Editing a nanobody against a GNAT family N-acetyltransferase

The target was a GNAT family N-acetyltransferase, or possibly one domain of it: MDPRIVIHPPSPDDPHGGRRVHYDSAILGLARGESDLREFLRRAGFPGWEDADLEDPGLFRWEGGGPETWSE

The starting binder was this nanobody: QVQLQESGGGLVQPGGSLRLSCAASGSGFTILNMGWYRQAPGKQREQVATIYLVGRIIYADSVKGRFTISRDNAKNTVYLQMNSLKPEDTAVYYCNALWVDGGLRYKESWGQGTQVTVSS

Modelled complex:
């Protein structure tokens, strides 16, 4: 199964940086760091949001850089 | 903007049932979660039931087994089936939605509230 959470690469079209985060076709928000991503997961109802392994390829698809990079 | 319209409240005897509906008007927004809160006079507003974007459902302990939340995504509507009602369930019930718009700003909407009265 492909992971349903996608973290897009930073874009120059997003002022002040950040990465758009989607669940399937639904936008969850613009994350500027790990804490933002976890908050989006909490708001969308993902169980285990606080401790989720952000590098687990079964849970997350990172397009471009991984969770160490949040801006261009 | 997301606007919420509740319906289905009323007066019912203990042991009875009611079904609340909350329709969210608008399109092009992501609703992250929707649900029901209630507030009795002199008490703090409390969560009753919430359904999240990913399908997770949370109930207050006091309503588990008696209330069921459900969702019709095509209509942006949530329902609260309330069975085995007790006088302690008497409150104004508010629909709530947390959502994000195209500008990626988080917003919260509340309904006007619907009175549920369970009279012994």
């Amino acid at each position: 199964m492909d992971p349903r959470i996608v973290i897009h690469p930073p874009s120059p079209d997003d002022p002040h940086g950040g990465r758009r985060v989607h669940y399937d076709s639904a936008i969850l928000g613009l994350a500027r760091g790990e804490s933002d991503l976890r908050e989006f997961l909490r708001r969308a109802g993902f169980p285990g949001w606080e401790d989720a392994d952000l590098e687990d390829p079964g849970l997350f698809r990172w397009e471009g850089g991984g969770p160490e990079t949040w801006s261009e | 903007q997301v606007q919420l319209q509740e319906s289905g409240g009323g007066l019912v005897q203990p042991g009875g049932s009611l079904r609340l509906s909350c329709a969210a008007s608008g399109s092009g927004f992501t609703i992250l979660n929707m649900g029901w809160y209630r507030q009795a006079p002199g008490k703090q507003r409390e969560q009753v039931a919430t359904i999240y974007l990913v399908g997770r459902i949370i109930y207050a302990d006091s309503v588990k087994g008696r209330f069921t939340i459900s969702r019709d995504n095509a209509k942006n509507t949530v329902y609260l089936q309330m069975n085995s009602l007790k006088p302690e369930d008497t409150a104004v019930y508010y629909c709530n939605a947390l959502w994000v718009d195209g500008g990626l700003r988080y917003k919260e909407s509340w309904g006007q509230g619907t009175q549920v009265t369970v009279s012994s």

All structures and binding outcomes here were computed, and none came from an assay. Numbering runs sequentially along each chain and follows no antibody scheme.

The site combined target strand residues from R20 to L30, a helix bearing F40, R43 and A44, and the loop at G45 and F46. The nanobody's first binding loop, CDR1, spanned target I27 and R43. CDR2 gathered around the helix end and target Y23, while CDR3 lay across the strands and helix. Each candidate was made from, and compared with, the best design so far, called the baseline.

The first candidate was N33D/Y52E. Binder N33 had hydrogen-bonded to the backbone of target R43, and Y52 had rested against target R43, A44 and G45. The pair was predicted to diminish binding greatly. No reliable pose emerged, so one can only suppose that two carboxylates were poor substitutes for an amide and a ring, even beside an arginine.

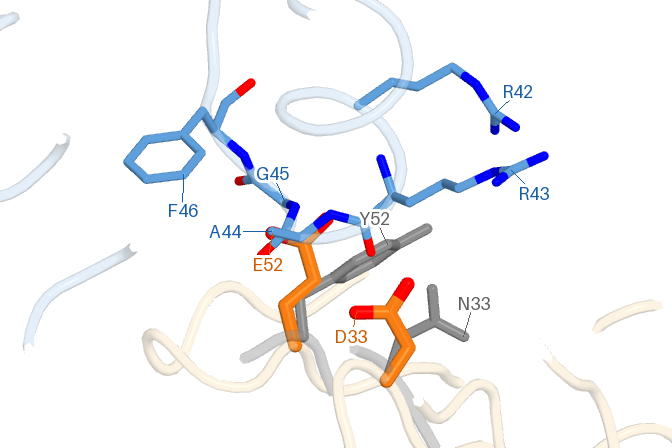
N33D/Y52E overlaid on the baseline pose near target R43, A44 and G45, with old side chains gray, new ones orange and target residues blue. The close-ups each come from a single predicted structure, whose polar contacts are dashed; only those that persist from model to model count as bonds in the text.

In T30R/L53Y/R56L, the original threonine had hydrogen-bonded to the backbone of target I27, the leucine had touched target Y23 and A44, and the arginine target G45. The predicted effect was strongly negative. The binder could not be placed with confidence; added bulk may have crowded the interface, but no single edit could be blamed.

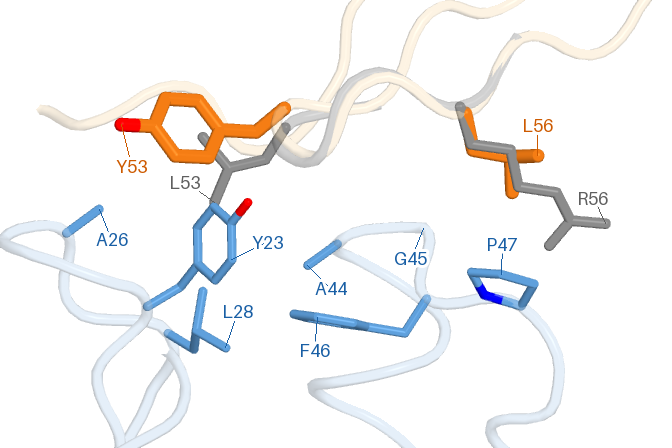
L53Y/R56L overlaid on the baseline pose near target Y23, A44 and G45.

I58E/L104Y changed an isoleucine with no lasting target contact and a leucine lying on target R20, I27 and L30. This was predicted to boost binding and became the baseline. Binder Y104 kept those partners, added target G29 and H22, and hydrogen-bonded to H22, while binder R56 loosened from target G45. A broad ring with a polar tip plausibly suited the strand surface, although E58, still off the interface, was not tested separately.

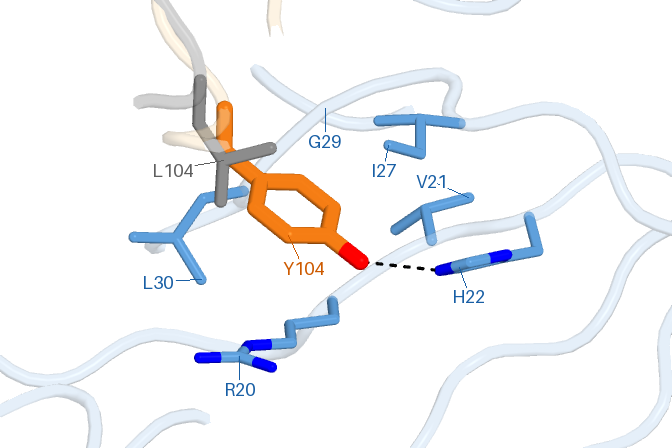
L104Y with target R20, H22, I27 and L30.

Next came Y52H/R56H, replacing the tyrosine against target R43, A44 and G45 and an arginine that now only grazed G45. The predicted effect was negative. Both histidines touched target G45, but binder H52 missed target R43 and binder V54 lost its packing against target A44. The smaller ring at 52 may have covered the helix end less well.

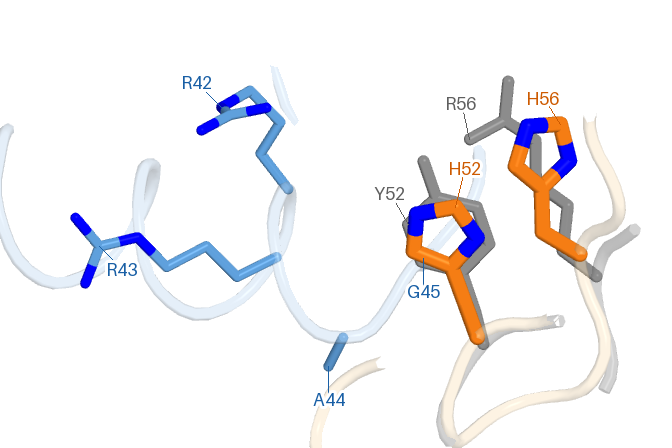
Y52H/R56H with target R43, A44 and G45.

L53Y/D101S altered the leucine against target Y23 and A44 and an aspartate that brushed target I27. Together they were predicted to diminish binding. Binder S101 stayed peripheral, and Y53 added target A26, but binder V54 lost target Y23. Perhaps the larger ring gained its contact at its neighbour's expense.

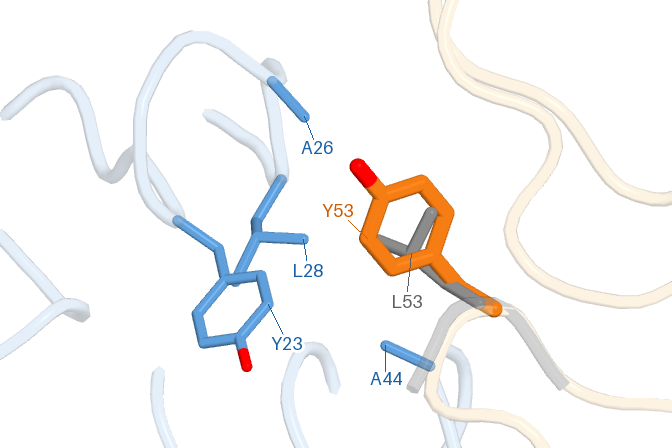
L53Y with target Y23, A26 and A44.

Y104Q exchanged the ring that spanned target R20, H22, I27, G29 and L30 for an amide. Its predicted effect was negative. The glutamine touched only target L30 and R32, and binder L32 and V100 lost target L28 and I27, respectively. This suggested that the tyrosine also helped seat other binder residues on the strands.

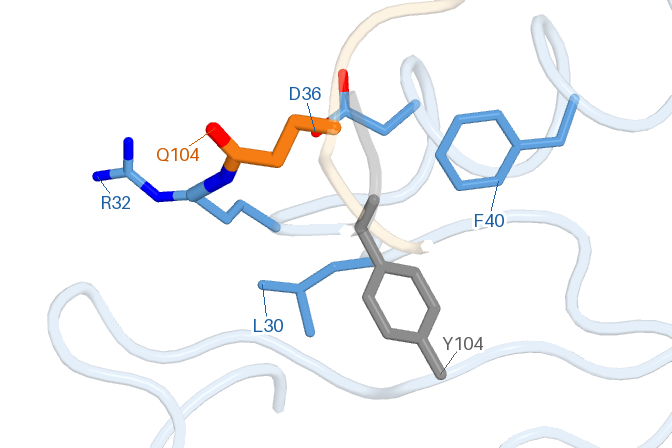
Y104Q near target L30 and R32, with the old binder superposed on the new pose.

Y52L/V54Y/Y104I edited both the tyrosine at the helix end and the one on the strands, along with a valine nestled among target Y23, A44, G45 and F46. Binding was predicted to diminish sharply. Without a trustworthy pose, the loss of two rings could not be distinguished from possible crowding at binder position 54.

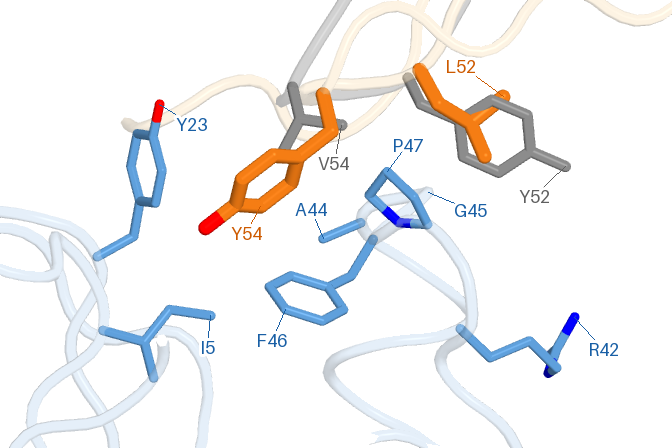
Y52L/V54Y with target Y23, A44, G45 and F46.

V54T alone put a hydroxyl on that valine's branched shape, at a position whose backbone hydrogen-bonded to target A44. Predicted binding was essentially unchanged. The threonine kept that bond and added others to the backbone of target A44 and G45, apparently offsetting lost packing against target Y23 and A44. The valine was retained.

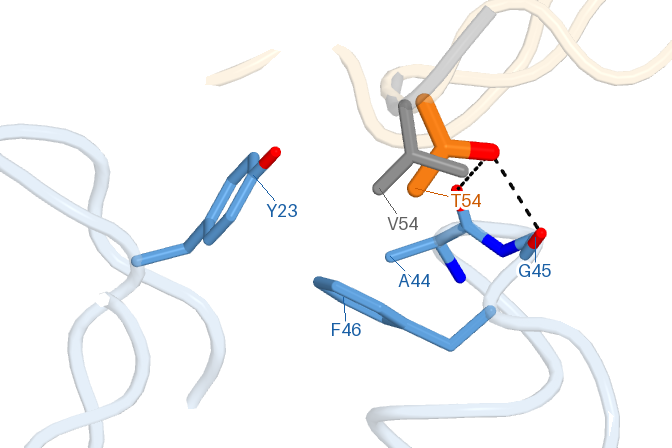
V54T with target Y23, A44, G45 and F46.

R56L replaced the arginine that skimmed target G45. The predicted effect was neutral, so the baseline stood. The leucine settled against G45, while binder L53 and V54 lost packing against target Y23 and A44, respectively, in what looked like an even trade.

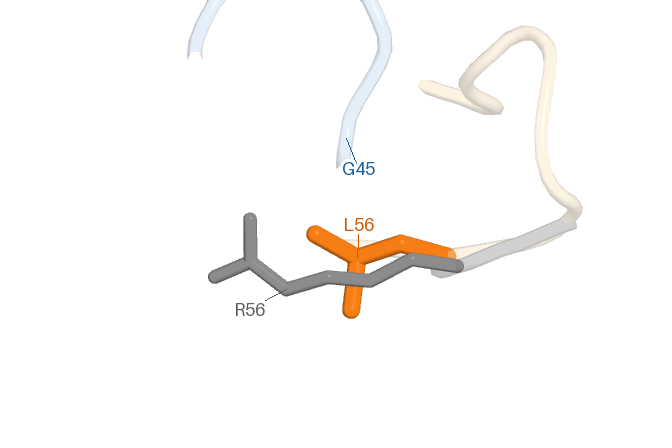
R56L with target G45.

R56G/Y104T removed that same peripheral side chain and shortened the residue covering the target strands from R20 to L30. The combination was predicted to diminish binding. Binder G56 made no persistent contact and T104 scarcely reached target L30. Losing the ring was the likelier cause, given Y104Q.

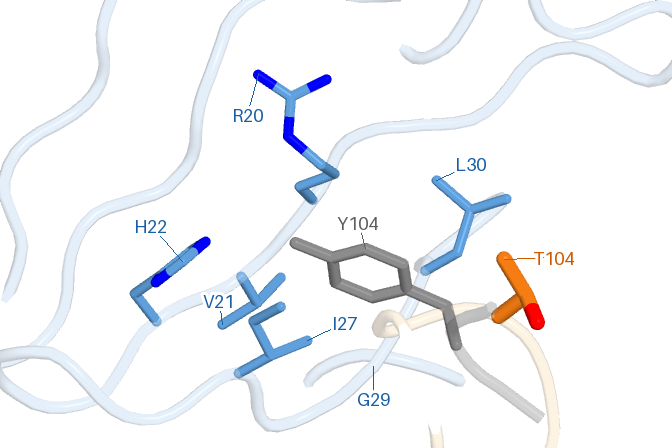
Y104T with target R20, H22, I27 and L30.

T30S trimmed a methyl from the threonine that touched target I27 and hydrogen-bonded to its backbone. Predicted binding held level, and the edit was not adopted here. Serine preserved both interactions and added target A26, while binder L32 lost target A44. The methyl seemed dispensable.

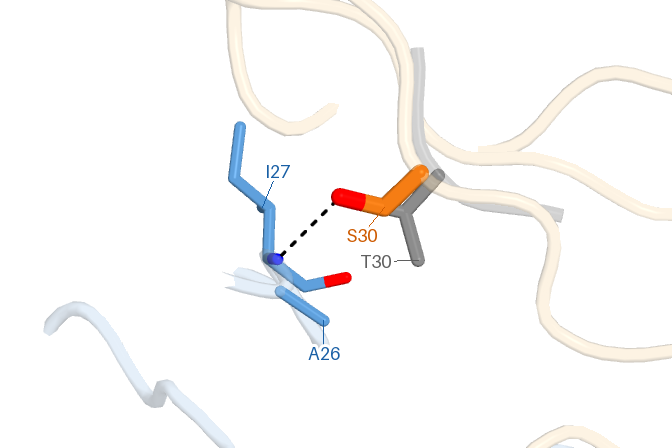
T30S with target A26 and I27.

V54M/D101F/Y106L changed the valine at the helix end, the aspartate near target I27, and a tyrosine that touched target L28, F40 and R43 and hydrogen-bonded to the L28 backbone. The net predicted effect was neutral, and nothing was carried forward. Binder M54 additionally reached target I5, F101 found no steady partner, and L106 kept only target R43. Gains and losses may have cancelled.

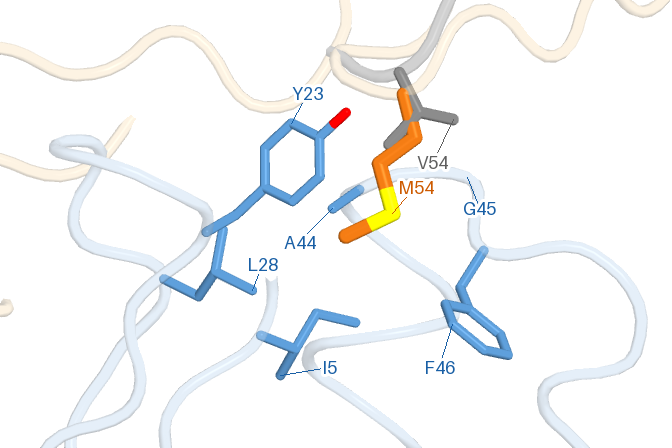
V54M with target I5, Y23, A44 and F46.

In V54T/R56Q/G102W, the valine beside target A44 was edited with two residues in marginal contact with target G45 and I27, respectively. Binding was predicted to stay about the same, leaving the baseline in place. Binder T54 again hydrogen-bonded to the target backbone, Q56 leaned on target G45, and W102 on target I27. Extra contact at these edges appeared to add little.

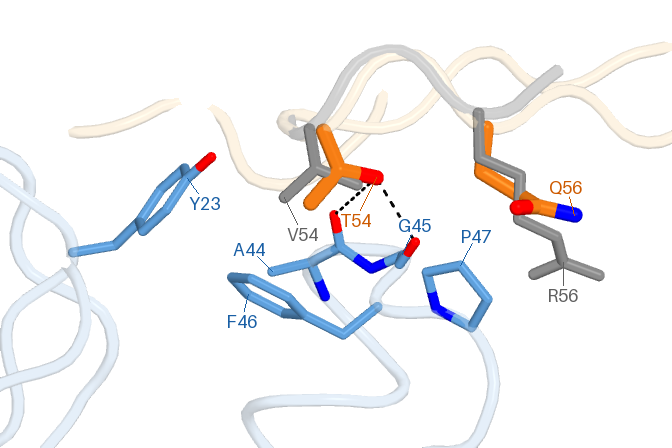
V54T/R56Q with target A44, G45 and F46.

R56H/L98F/Y104D involved the arginine near target G45, a leucine against target R43, and the tyrosine on the strands. The predicted effect was roughly nil, and the baseline remained. Binder H56 and F98 kept their predecessors' contacts, while D104 touched target L30 and formed a salt bridge with target R32. Binder G103 gained a backbone hydrogen bond with target L30, though binder Y106 lost target L28. The new polar interactions may have compensated for the missing ring.

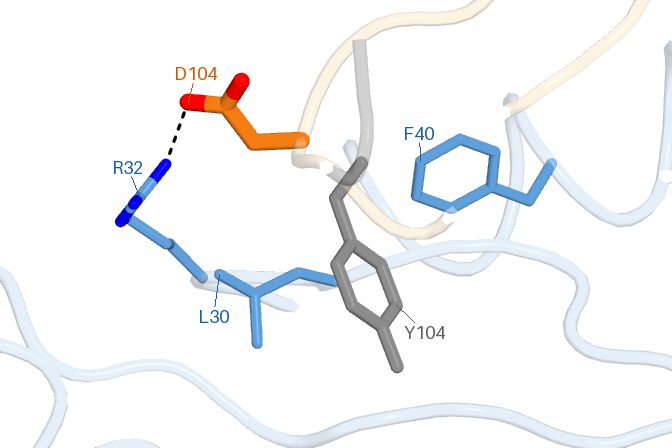
Y104D near target L30 and R32, with the old binder superposed on the new pose.

Y106S put a small polar residue where the tyrosine had met target L28, F40 and R43. It was predicted to boost binding and became the baseline. The serine gave up the ring's contacts but hydrogen-bonded to target R43, and binder Y104 gained a backbone hydrogen bond with target L30. Removing bulk may have let CDR3 settle better along the strand.

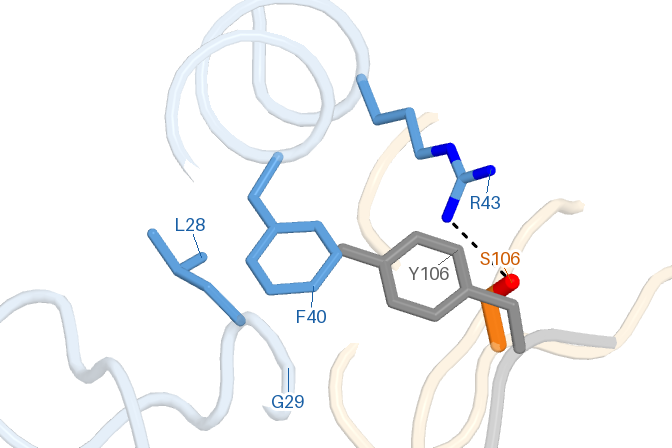
Y106S with target L28, F40 and R43.

F29R/T30S/S106H changed a phenylalanine without a regular target partner, the threonine on target I27, and the serine bonded to target R43. The predicted effect was positive, and all three edits were carried forward. Binder H106 kept a hydrogen bond to target R43 while recovering target F40 and the bond to the L28 backbone. Binder S30 and L53 both reached target A26, binder L32 regained target A44, and R29 stayed off the interface. Histidine plausibly combined the advantages of serine and tyrosine, but its contribution was not isolated.

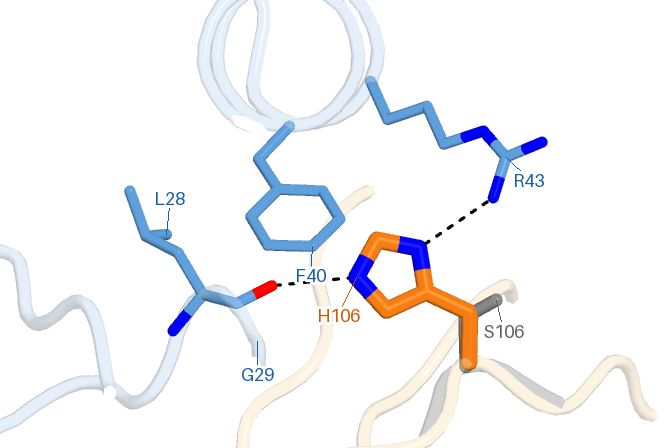
S106H with target L28, F40 and R43.

R56L/W99Y/H106N replaced an arginine now resting on target G45, a tryptophan with no stable target contact, and the histidine engaging target L28, F40 and R43. This candidate was predicted to diminish binding. Binder N106 kept the histidine's hydrogen bonds, L56 touched target G45 and Y99 remained unengaged, so the edited residues' own contacts explained little. Binder Y104 lost packing against target H22 and L30, hinting at an indirect shift in CDR3.

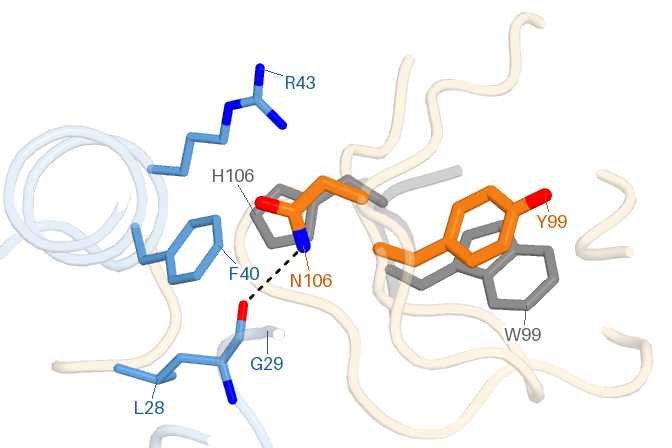
W99Y/H106N with target L28, F40 and R43.

The best design overall was therefore F29R/T30S/I58E/L104Y/Y106H, which had a confidently modelled interface and was predicted to bind far better than the start: QVQLQESGGGLVQPGGSLRLSCAASGSGRSILNMGWYRQAPGKQREQVATIYLVGRIEYADSVKGRFTISRDNAKNTVYLQMNSLKPEDTAVYYCNALWVDGGYRHKESWGQGTQVTVSS

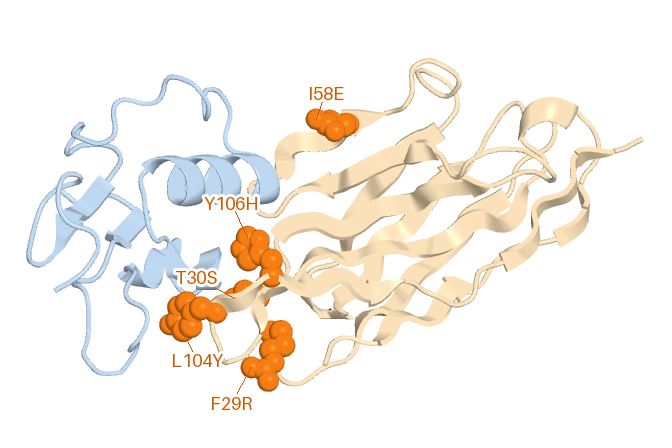
The final complex, with the target pale blue, the binder pale orange and side chains that differ from the start as orange spheres.

The predictions favored a binder that gripped both the target's helix end and its strands, often through the target backbone. At the helix end, binder L32, N33, Y52, L53 and V54 carried the interface, with L98 against target R43. Every candidate that replaced N33, Y52 or L53 fared worse, though always with other edits present. Binder position 54 accepted threonine and, in combination, methionine, whereas tyrosine appeared only in a large predicted loss.

On the strands, the predictions favored a small hydroxyl residue at binder position 30 and tyrosine at 104. Smaller neutral residues at 104 were best avoided, although aspartate paired with target R32 held level in one combination. At binder position 106, they favored serine or histidine hydrogen-bonding to target R43, but the asparagine candidate showed that this bond alone was no guarantee. Binder position 56 tolerated several side chains, and added bulk at 101 or 102 brought no evident predicted benefit.